The target is the large ribosomal subunit protein eL30 from Nitrososphaerota.

Target sequence: MNIRKELEVISRTGKVTLGFRQSYLSLLNGKSKLVLLAKNCPSNIEKRIYMASKMVGVPIIKTELSSNEIGYILGKPFRVSTLTVLDPGSSNILEEVAPEVE

Starting minibinder sequence: NKPKEFLTLGEYLEIQKAAFPLAEAEFEAQVAALGPEKAPPPGSVEDDEFFVAILEKYIELGEQ

The predicted pose of the binder on its target:
């Protein structure tokens, strides 16, 4: 279960939206499959995203990755604390949060 | 209006959904006033903190 590897796969084969504004909107519109947070995500942002995700029933992973590392993995010249998976592509990221079958 | 402690999760969600477009409009106006060289990159932590501060204002107004 290597979140860094799965993010690399998503960046090449899937679809994500970056940042709180687009992630929050995706949750409210029912388009988010999963939200990922940096380990150093600011607490006010984290609180707001957890509240919305809980209300709509979308899982969250708080990763071991810093916002710098997430930006680097996604090829961005800025820090990213929040992202939403819209299409996991060839990644197994959704399997990391799926409930166990019986 | 109900006291805040009696709002359901659904009512809290509706307040947040109503606040989002108001916050977005104010955010876009403030970003435009900054100009492209001063605006934080979309999706960055800096962009998030800027937007969340505006969003929380409108959520608090809707909870009143």
């Amino acid at each position: 279960m290597n979140i860094r590897k799965e993010l690399e796969v998503i960046s090449r084969t899937g679809k994500v939206t970056l940042g709180f504004r687009q992630s929050y909107l995706s949750l409210l519109n029912g388009k988010s499959k999963l939200v990922l947070l940096a380990k150093n995500c600011p607490s006010n942002i984290e609180k707001r995203i957890y509240m919305a995700s809980k209300m709509v029933g979308v899982p969250i992973i708080k990763t071991e990755l810093s916002s710098n590392e997430i930006g680097y993995i996604l090829g961005k010249p800025f820090r990213v604390s929040t992202l939403t998976v819209l299409d996991p592509g060839s990644s197994n990221i959704l399997e990391e949060v799926a409930p166990e079958v019986e | 209006n109900k006291p805040k402690e009696f709002l359901t999760l659904g009512e809290y969600l509706e307040i947040q959904k109503a606040a989002f477009p108001l916050a977005e409009a104010e955010f876009e106006a403030q970003v435009a006033a900054l100009g492209p060289e001063k605006a934080p990159p979309p999706g960055s932590v800096e962009d998030d903190e800027f937007f969340v501060a505006i969003l929380e204002k409108y959520i608090e107004l809707g909870e009143q």

All structures and outcomes here are computed predictions about the binding interface, not measurements.

The first variant is Asp48Ile + Phe51Tyr, both in the binder's second helix. Asp48 packs against target Gly19, Phe20 and Ile45 and hydrogen-bonds to the Phe20 backbone, while Phe51 contacts target Phe20 and Arg21. The pair is predicted to be very harmful, so the starting design remains the incumbent, the best so far. No reliable bound arrangement emerges. Isoleucine's side chain cannot hydrogen-bond, which may matter, but neither swap is isolated here.

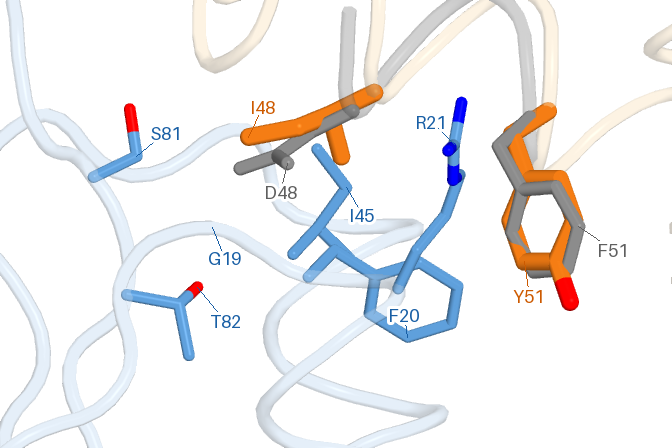
Asp48Ile + Phe51Tyr near target Gly19, Phe20, Arg21 and Ile45, with old side chains gray, new ones orange and target residues blue. These views use one predicted model apiece and draw its polar contacts as dashes; the text goes by what most predictions agree on, which may be fewer bonds.

Val52Ile changes a second-helix residue that rests on target Phe20 and Ile45. Predicted affinity is about the same, and the incumbent stays. Isoleucine also reaches target Asn44 and Arg48, and binder Leu9 picks up target Met55, to no evident benefit.

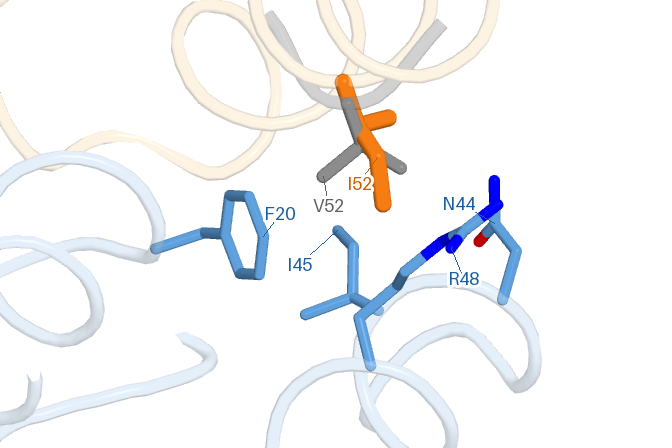
Val52Ile with target Phe20, Asn44, Ile45 and Arg48.

Val52Leu replaces the same valine, again beside target Phe20 and Ile45. The swap is predicted to be harmless but no improvement, and is not kept. Leucine makes the same contacts as isoleucine, suggesting that the site has room but gains little from extra hydrocarbon alone.

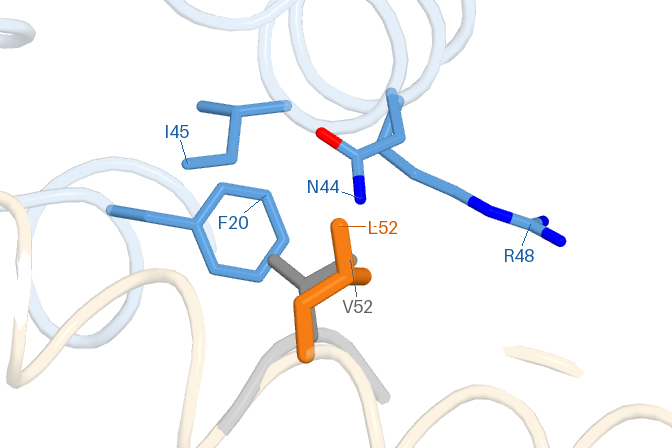
Val52Leu with target Phe20, Asn44, Ile45 and Arg48.

Phe20Tyr + Val52His pairs another swap of that valine with one in the first helix, where binder Phe20 lies against target Arg21, Tyr24, Leu25 and Leu28. Predicted binding is stronger, and this variant becomes the incumbent. Tyr20 keeps most of that packing and hydrogen-bonds to the backbone of target Arg21. His52 packs on target Phe20, Asn44 and Ile45 and bonds to the Asn44 backbone. Meanwhile, binder Asp47 replaces Glu24 as the salt-bridge partner of target Arg21. Rings that both pack and hydrogen-bond plausibly suit these sites, though the credit cannot be divided.

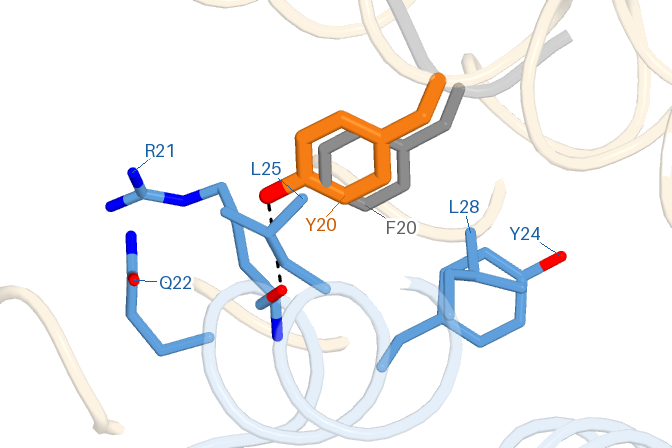
Phe20Tyr with target Arg21, Tyr24, Leu25 and Leu28.

Tyr20Asn + His52Val replaces both new rings, which hold the backbone at target Arg21 and Asn44. The variant ranks lower and is dropped. Asn20 touches only target Leu28, and Val52 returns to target Phe20 and Ile45. Losing both hydrogen bonds and much of the packing is the likely cost.

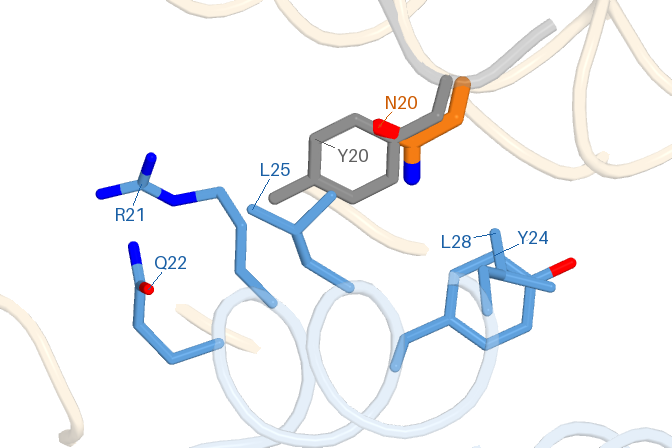
Tyr20Asn with target Arg21, Tyr24, Leu25 and Leu28.

In Gln16Asn + Val45Ile, the first-helix glutamine hydrogen-bonds to target Tyr24 and packs on it and Met55. The second-helix valine contacts target Arg79, including a backbone-to-backbone hydrogen bond. Predicted affinity increases, and both swaps are carried forward. Asn16 keeps the glutamine's contacts and adds target Leu28. Binder Ile45 packs on target Arg79 and Ser81, although the backbone bond disappears, as does binder Glu46's salt bridge to Arg79. A closer fit at either site may outweigh those losses.

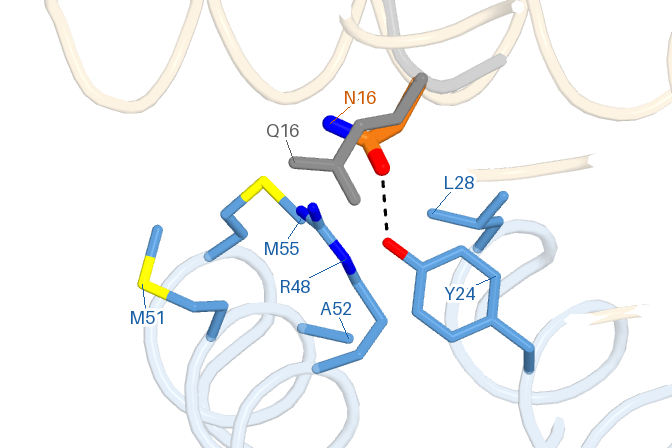
Gln16Asn with target Tyr24, Leu28 and Met55.

Next comes Tyr20Gln + Gly43His. Tyr20 bonds to target Arg21 and covers Tyr24, Leu25 and Leu28, while Gly43, in the binder's loop, only grazes target Leu18, Gly19 and residues 78 to 80. The pair is expected to reduce affinity sharply and is discarded. The prediction finds no convincing placement for the binder. Loss of the ring, crowding where glycine had no side chain, or both could be responsible.

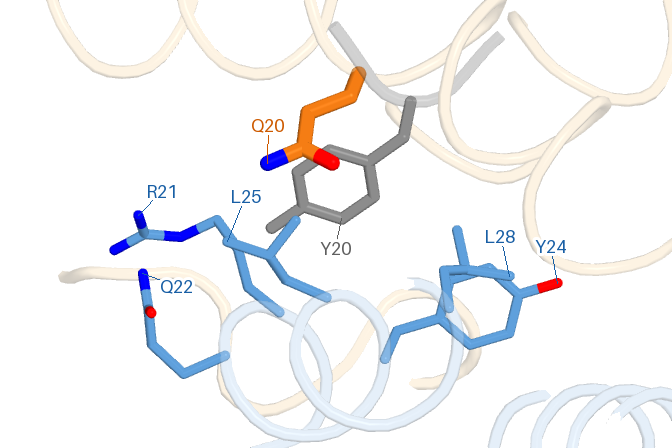
Tyr20Gln, with the variant laid onto the earlier design's pose, near target Arg21, Tyr24, Leu25 and Leu28.

Lys17Ile + Tyr20Phe alters a first-helix lysine that leans on target Leu28 and removes the hydroxyl from the tyrosine bonded to target Arg21. Predicted binding is weaker, so the incumbent holds. Ile17 still touches Leu28 and the ring still packs, but its hydrogen bond is gone, along with binder Asp47's salt bridge to Arg21. This suggests a role for the hydroxyl, though the lysine swap may contribute.

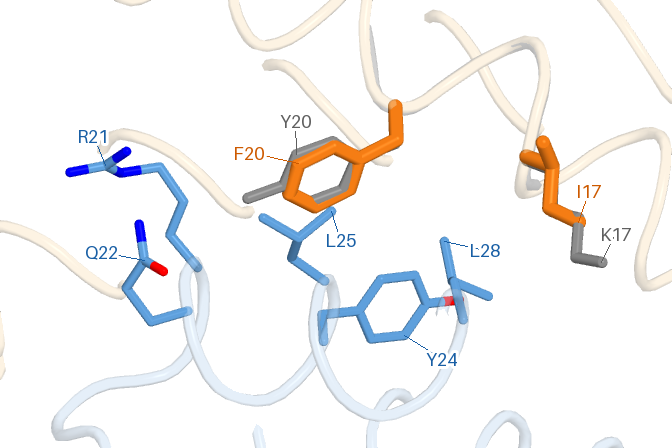
Tyr20Phe + Lys17Ile with target Arg21, Tyr24, Leu25 and Leu28.

Tyr20Ile changes only the tyrosine that spans target Arg21, Tyr24, Leu25 and Leu28. It ranks far lower and is set aside. Isoleucine retains the last three contacts but loses the bond to Arg21. Binder Tyr12 and Leu13 also lose touch with target Met55 and Val56, respectively, and His52 loses a hydrogen bond to target Asn44. Hydrophobicity alone seems insufficient, and tyrosine's shape and hydroxyl may help seat the whole binder.

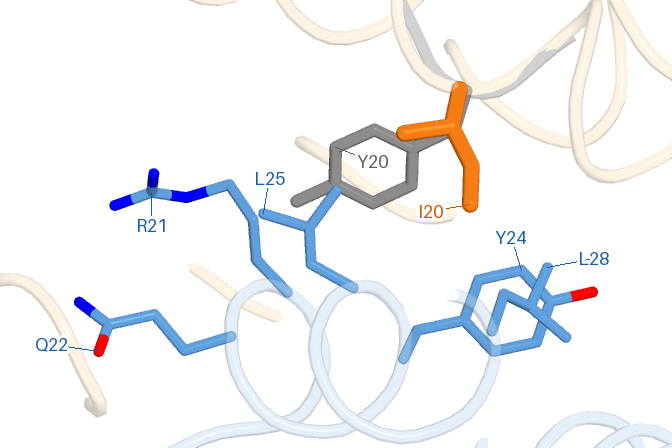
Tyr20Ile with target Arg21, Tyr24, Leu25 and Leu28.

Tyr12Arg replaces a first-helix ring that packs on target Met51 and Met55. The swap is predicted to be helpful, giving a new incumbent. Arg12 contacts only Met55, presumably through the hydrocarbon part of its side chain. A ring is apparently unnecessary here, but the contacts do not explain the gain.

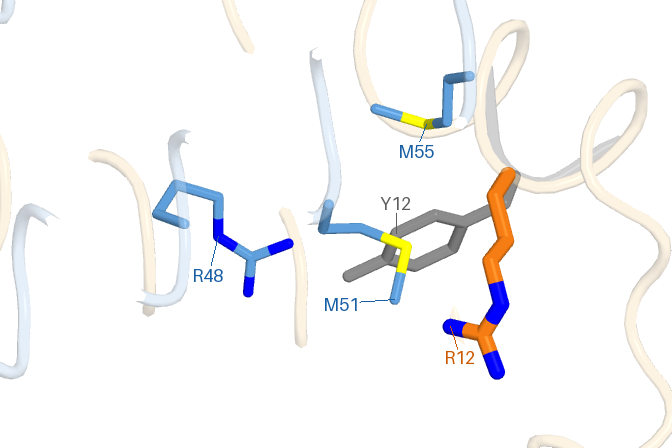
Tyr12Arg with target Arg48, Met51 and Met55.

Lys17Val + Leu55Arg changes the lysine on target Leu28 and a second-helix leucine packed against target Phe20 and Tyr24. Predicted affinity decreases steeply, and neither swap is kept. Val17 makes no lasting contact. Arg55 touches target Phe20 and hydrogen-bonds to Tyr24, but puts its positive charge beside target Arg48. Binder Leu9, Arg12 and Leu13 also lose contacts with target residues 54 to 56. Charge repulsion and a loosened first helix are both plausible causes.

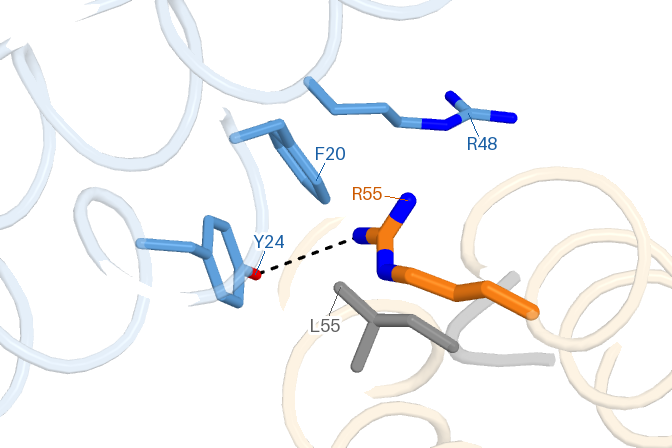
Leu55Arg with target Phe20, Tyr24 and Arg48.

Asp47Tyr + Glu56Asp involves two second-helix acids, which form salt bridges with target Arg21 and Arg48, respectively. Predicted binding is much weaker, leaving the incumbent in place. Tyr47 packs on Arg21 and hydrogen-bonds to it, and Asp56 keeps its bridge. However, binder Asp48 and His52 lose hydrogen bonds to target Ser81 and Asn44. A bulkier neighbor or a shorter tether may displace the helix, and new bridges from binder Glu24 and Glu28 to Arg21 do not compensate.

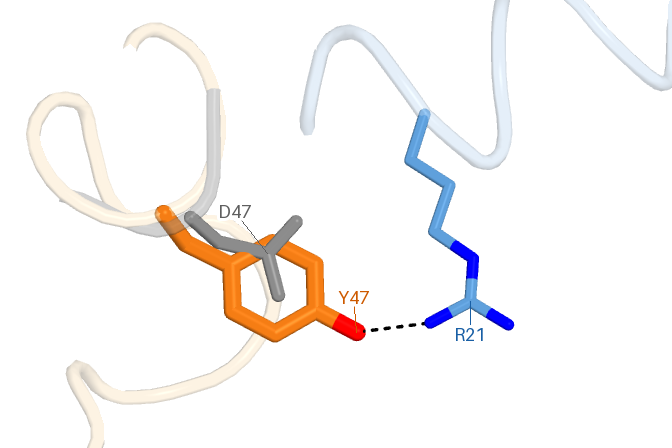
Asp47Tyr with target Arg21.

In Leu13Lys + Asn16Gln, the first-helix leucine rests on target Met55 and Val56, and the asparagine contacts target Tyr24, Leu28 and Met55. The combination is predicted to be very harmful and is dropped. Lys13 loses Val56, Gln16 loses Leu28, and binder Leu9 and Arg12 come away from the target. A charge probably suits this hydrophobic patch poorly, although the longer amide may share the blame.

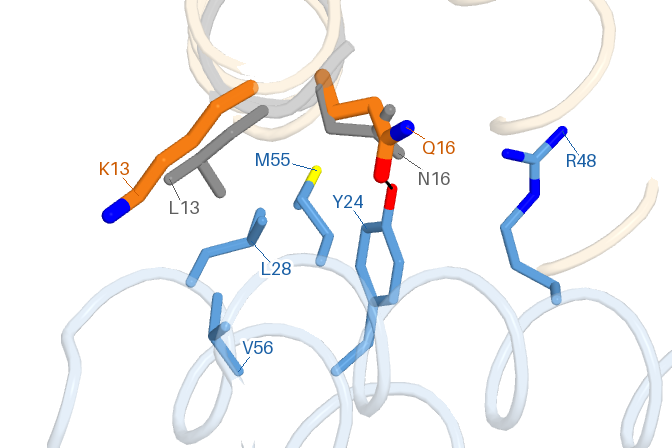
Leu13Lys + Asn16Gln with target Tyr24, Leu28, Met55 and Val56.

Phe51Tyr, now on its own, adds a hydroxyl to the binder ring lying against target Phe20 and Arg21. It is expected to reduce affinity, so phenylalanine stays. Tyr51 keeps both contacts without adding a hydrogen bond to the target. Binder Asn16 and Lys17 lose target Leu28, and Leu13 loses target Val56, suggesting that accommodating the hydroxyl shifts the first helix.

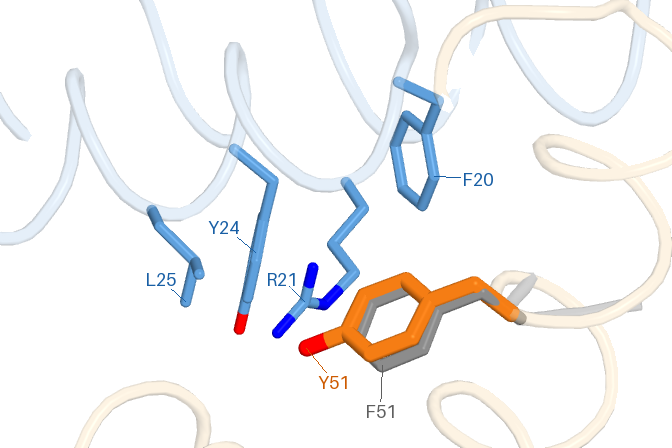
Phe51Tyr with target Phe20, Arg21, Tyr24 and Leu25.

Ser44Leu enlarges a binder loop residue that touches target Phe78. Predicted affinity decreases greatly, and the incumbent is unchanged. Leucine finds no consistent partner, while binder Asp47 loses its bridge to target Arg21 and His52 loses a hydrogen bond to target Asn44. Serine, small and polar, may support a local shape that positions the second helix.

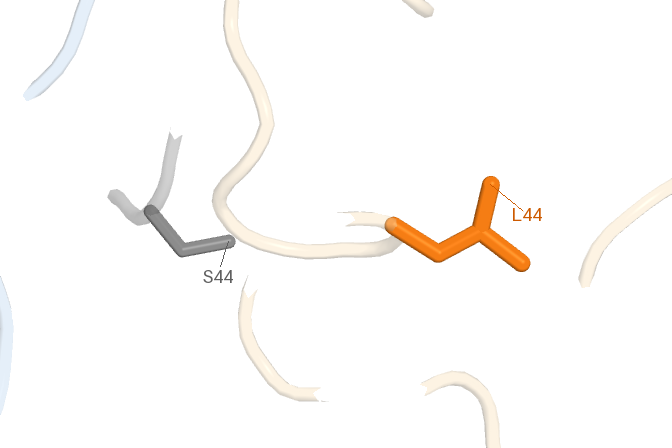
Ser44Leu, with the old binder laid onto the new pose and no target residue close enough to be drawn.

Leu9Lys + Ser44Leu combines replacement of the serine on target Phe78 with that of a first-helix leucine on target Lys54. The variant ranks far lower and is not retained. Lys9 merely brushes target Lys54 and Met55, Leu44 again lacks a stable contact, and binder Pro41 loses target Phe78. Two nearby lysines could repel, but Ser44Leu alone already brings a large predicted loss, so the effect of Leu9Lys is unresolved.

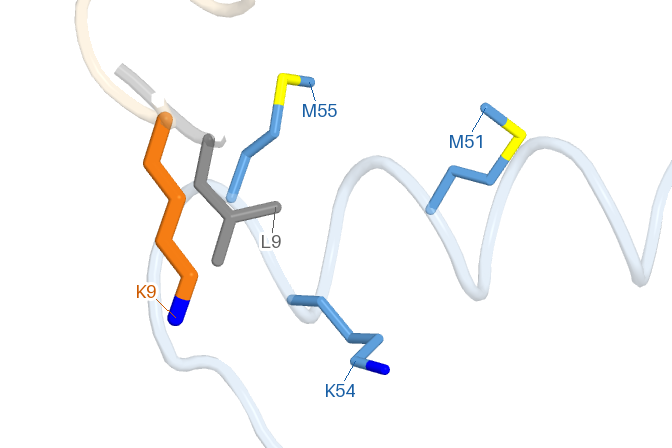
Leu9Lys with target Met51, Lys54 and Met55.

The best design overall carries Tyr12Arg + Gln16Asn + Phe20Tyr + Val45Ile + Val52His. It ranks far higher than the start, and its interface is predicted with confidence.

Final sequence: NKPKEFLTLGERLEINKAAYPLAEAEFEAQVAALGPEKAPPPGSIEDDEFFHAILEKYIELGEQ

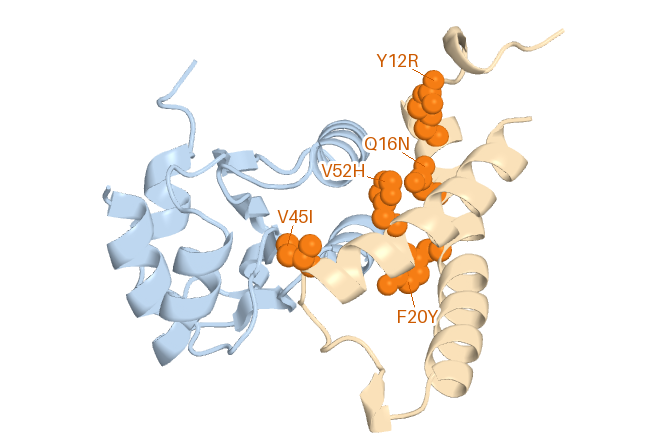
The whole final complex, with the target pale blue, the binder pale orange and side chains that differ from the start as orange spheres.

The predictions favor a binder that covers the target's Phe20, Tyr24, Leu25 and Leu28 while making well-placed hydrogen bonds. On the first helix, tyrosine at position 20 has the best support, both packing and bonding to the target's Arg21 backbone. The favored design also has arginine at 12, leucine at 13 against target Met55 and Val56, asparagine at 16 bonding to target Tyr24, and lysine at 17 on target Leu28. On the second helix, Phe51, His52 and Leu55 surround target Phe20, with His52 also bonding to Asn44. Binder Asp48 bonds to target Phe20 and Ser81, binder Ile45 packs on target Arg79 and Ser81, and the acids at 47 and 56 pair with target Arg21 and Arg48. Many of these preferences rest on paired swaps and remain tentative.

The predictions most clearly disfavor isoleucine at binder position 20, tyrosine at 51 and leucine in place of the small polar Ser44. Less certainly, they argue against positive charge at 13 or 55, bulk at 43 and loss of the acids at 47 or 48. An extra contact is not enough by itself: binder Glu24's salt bridge to target Arg21 returns in many lower-ranked variants, while the favored design does without it.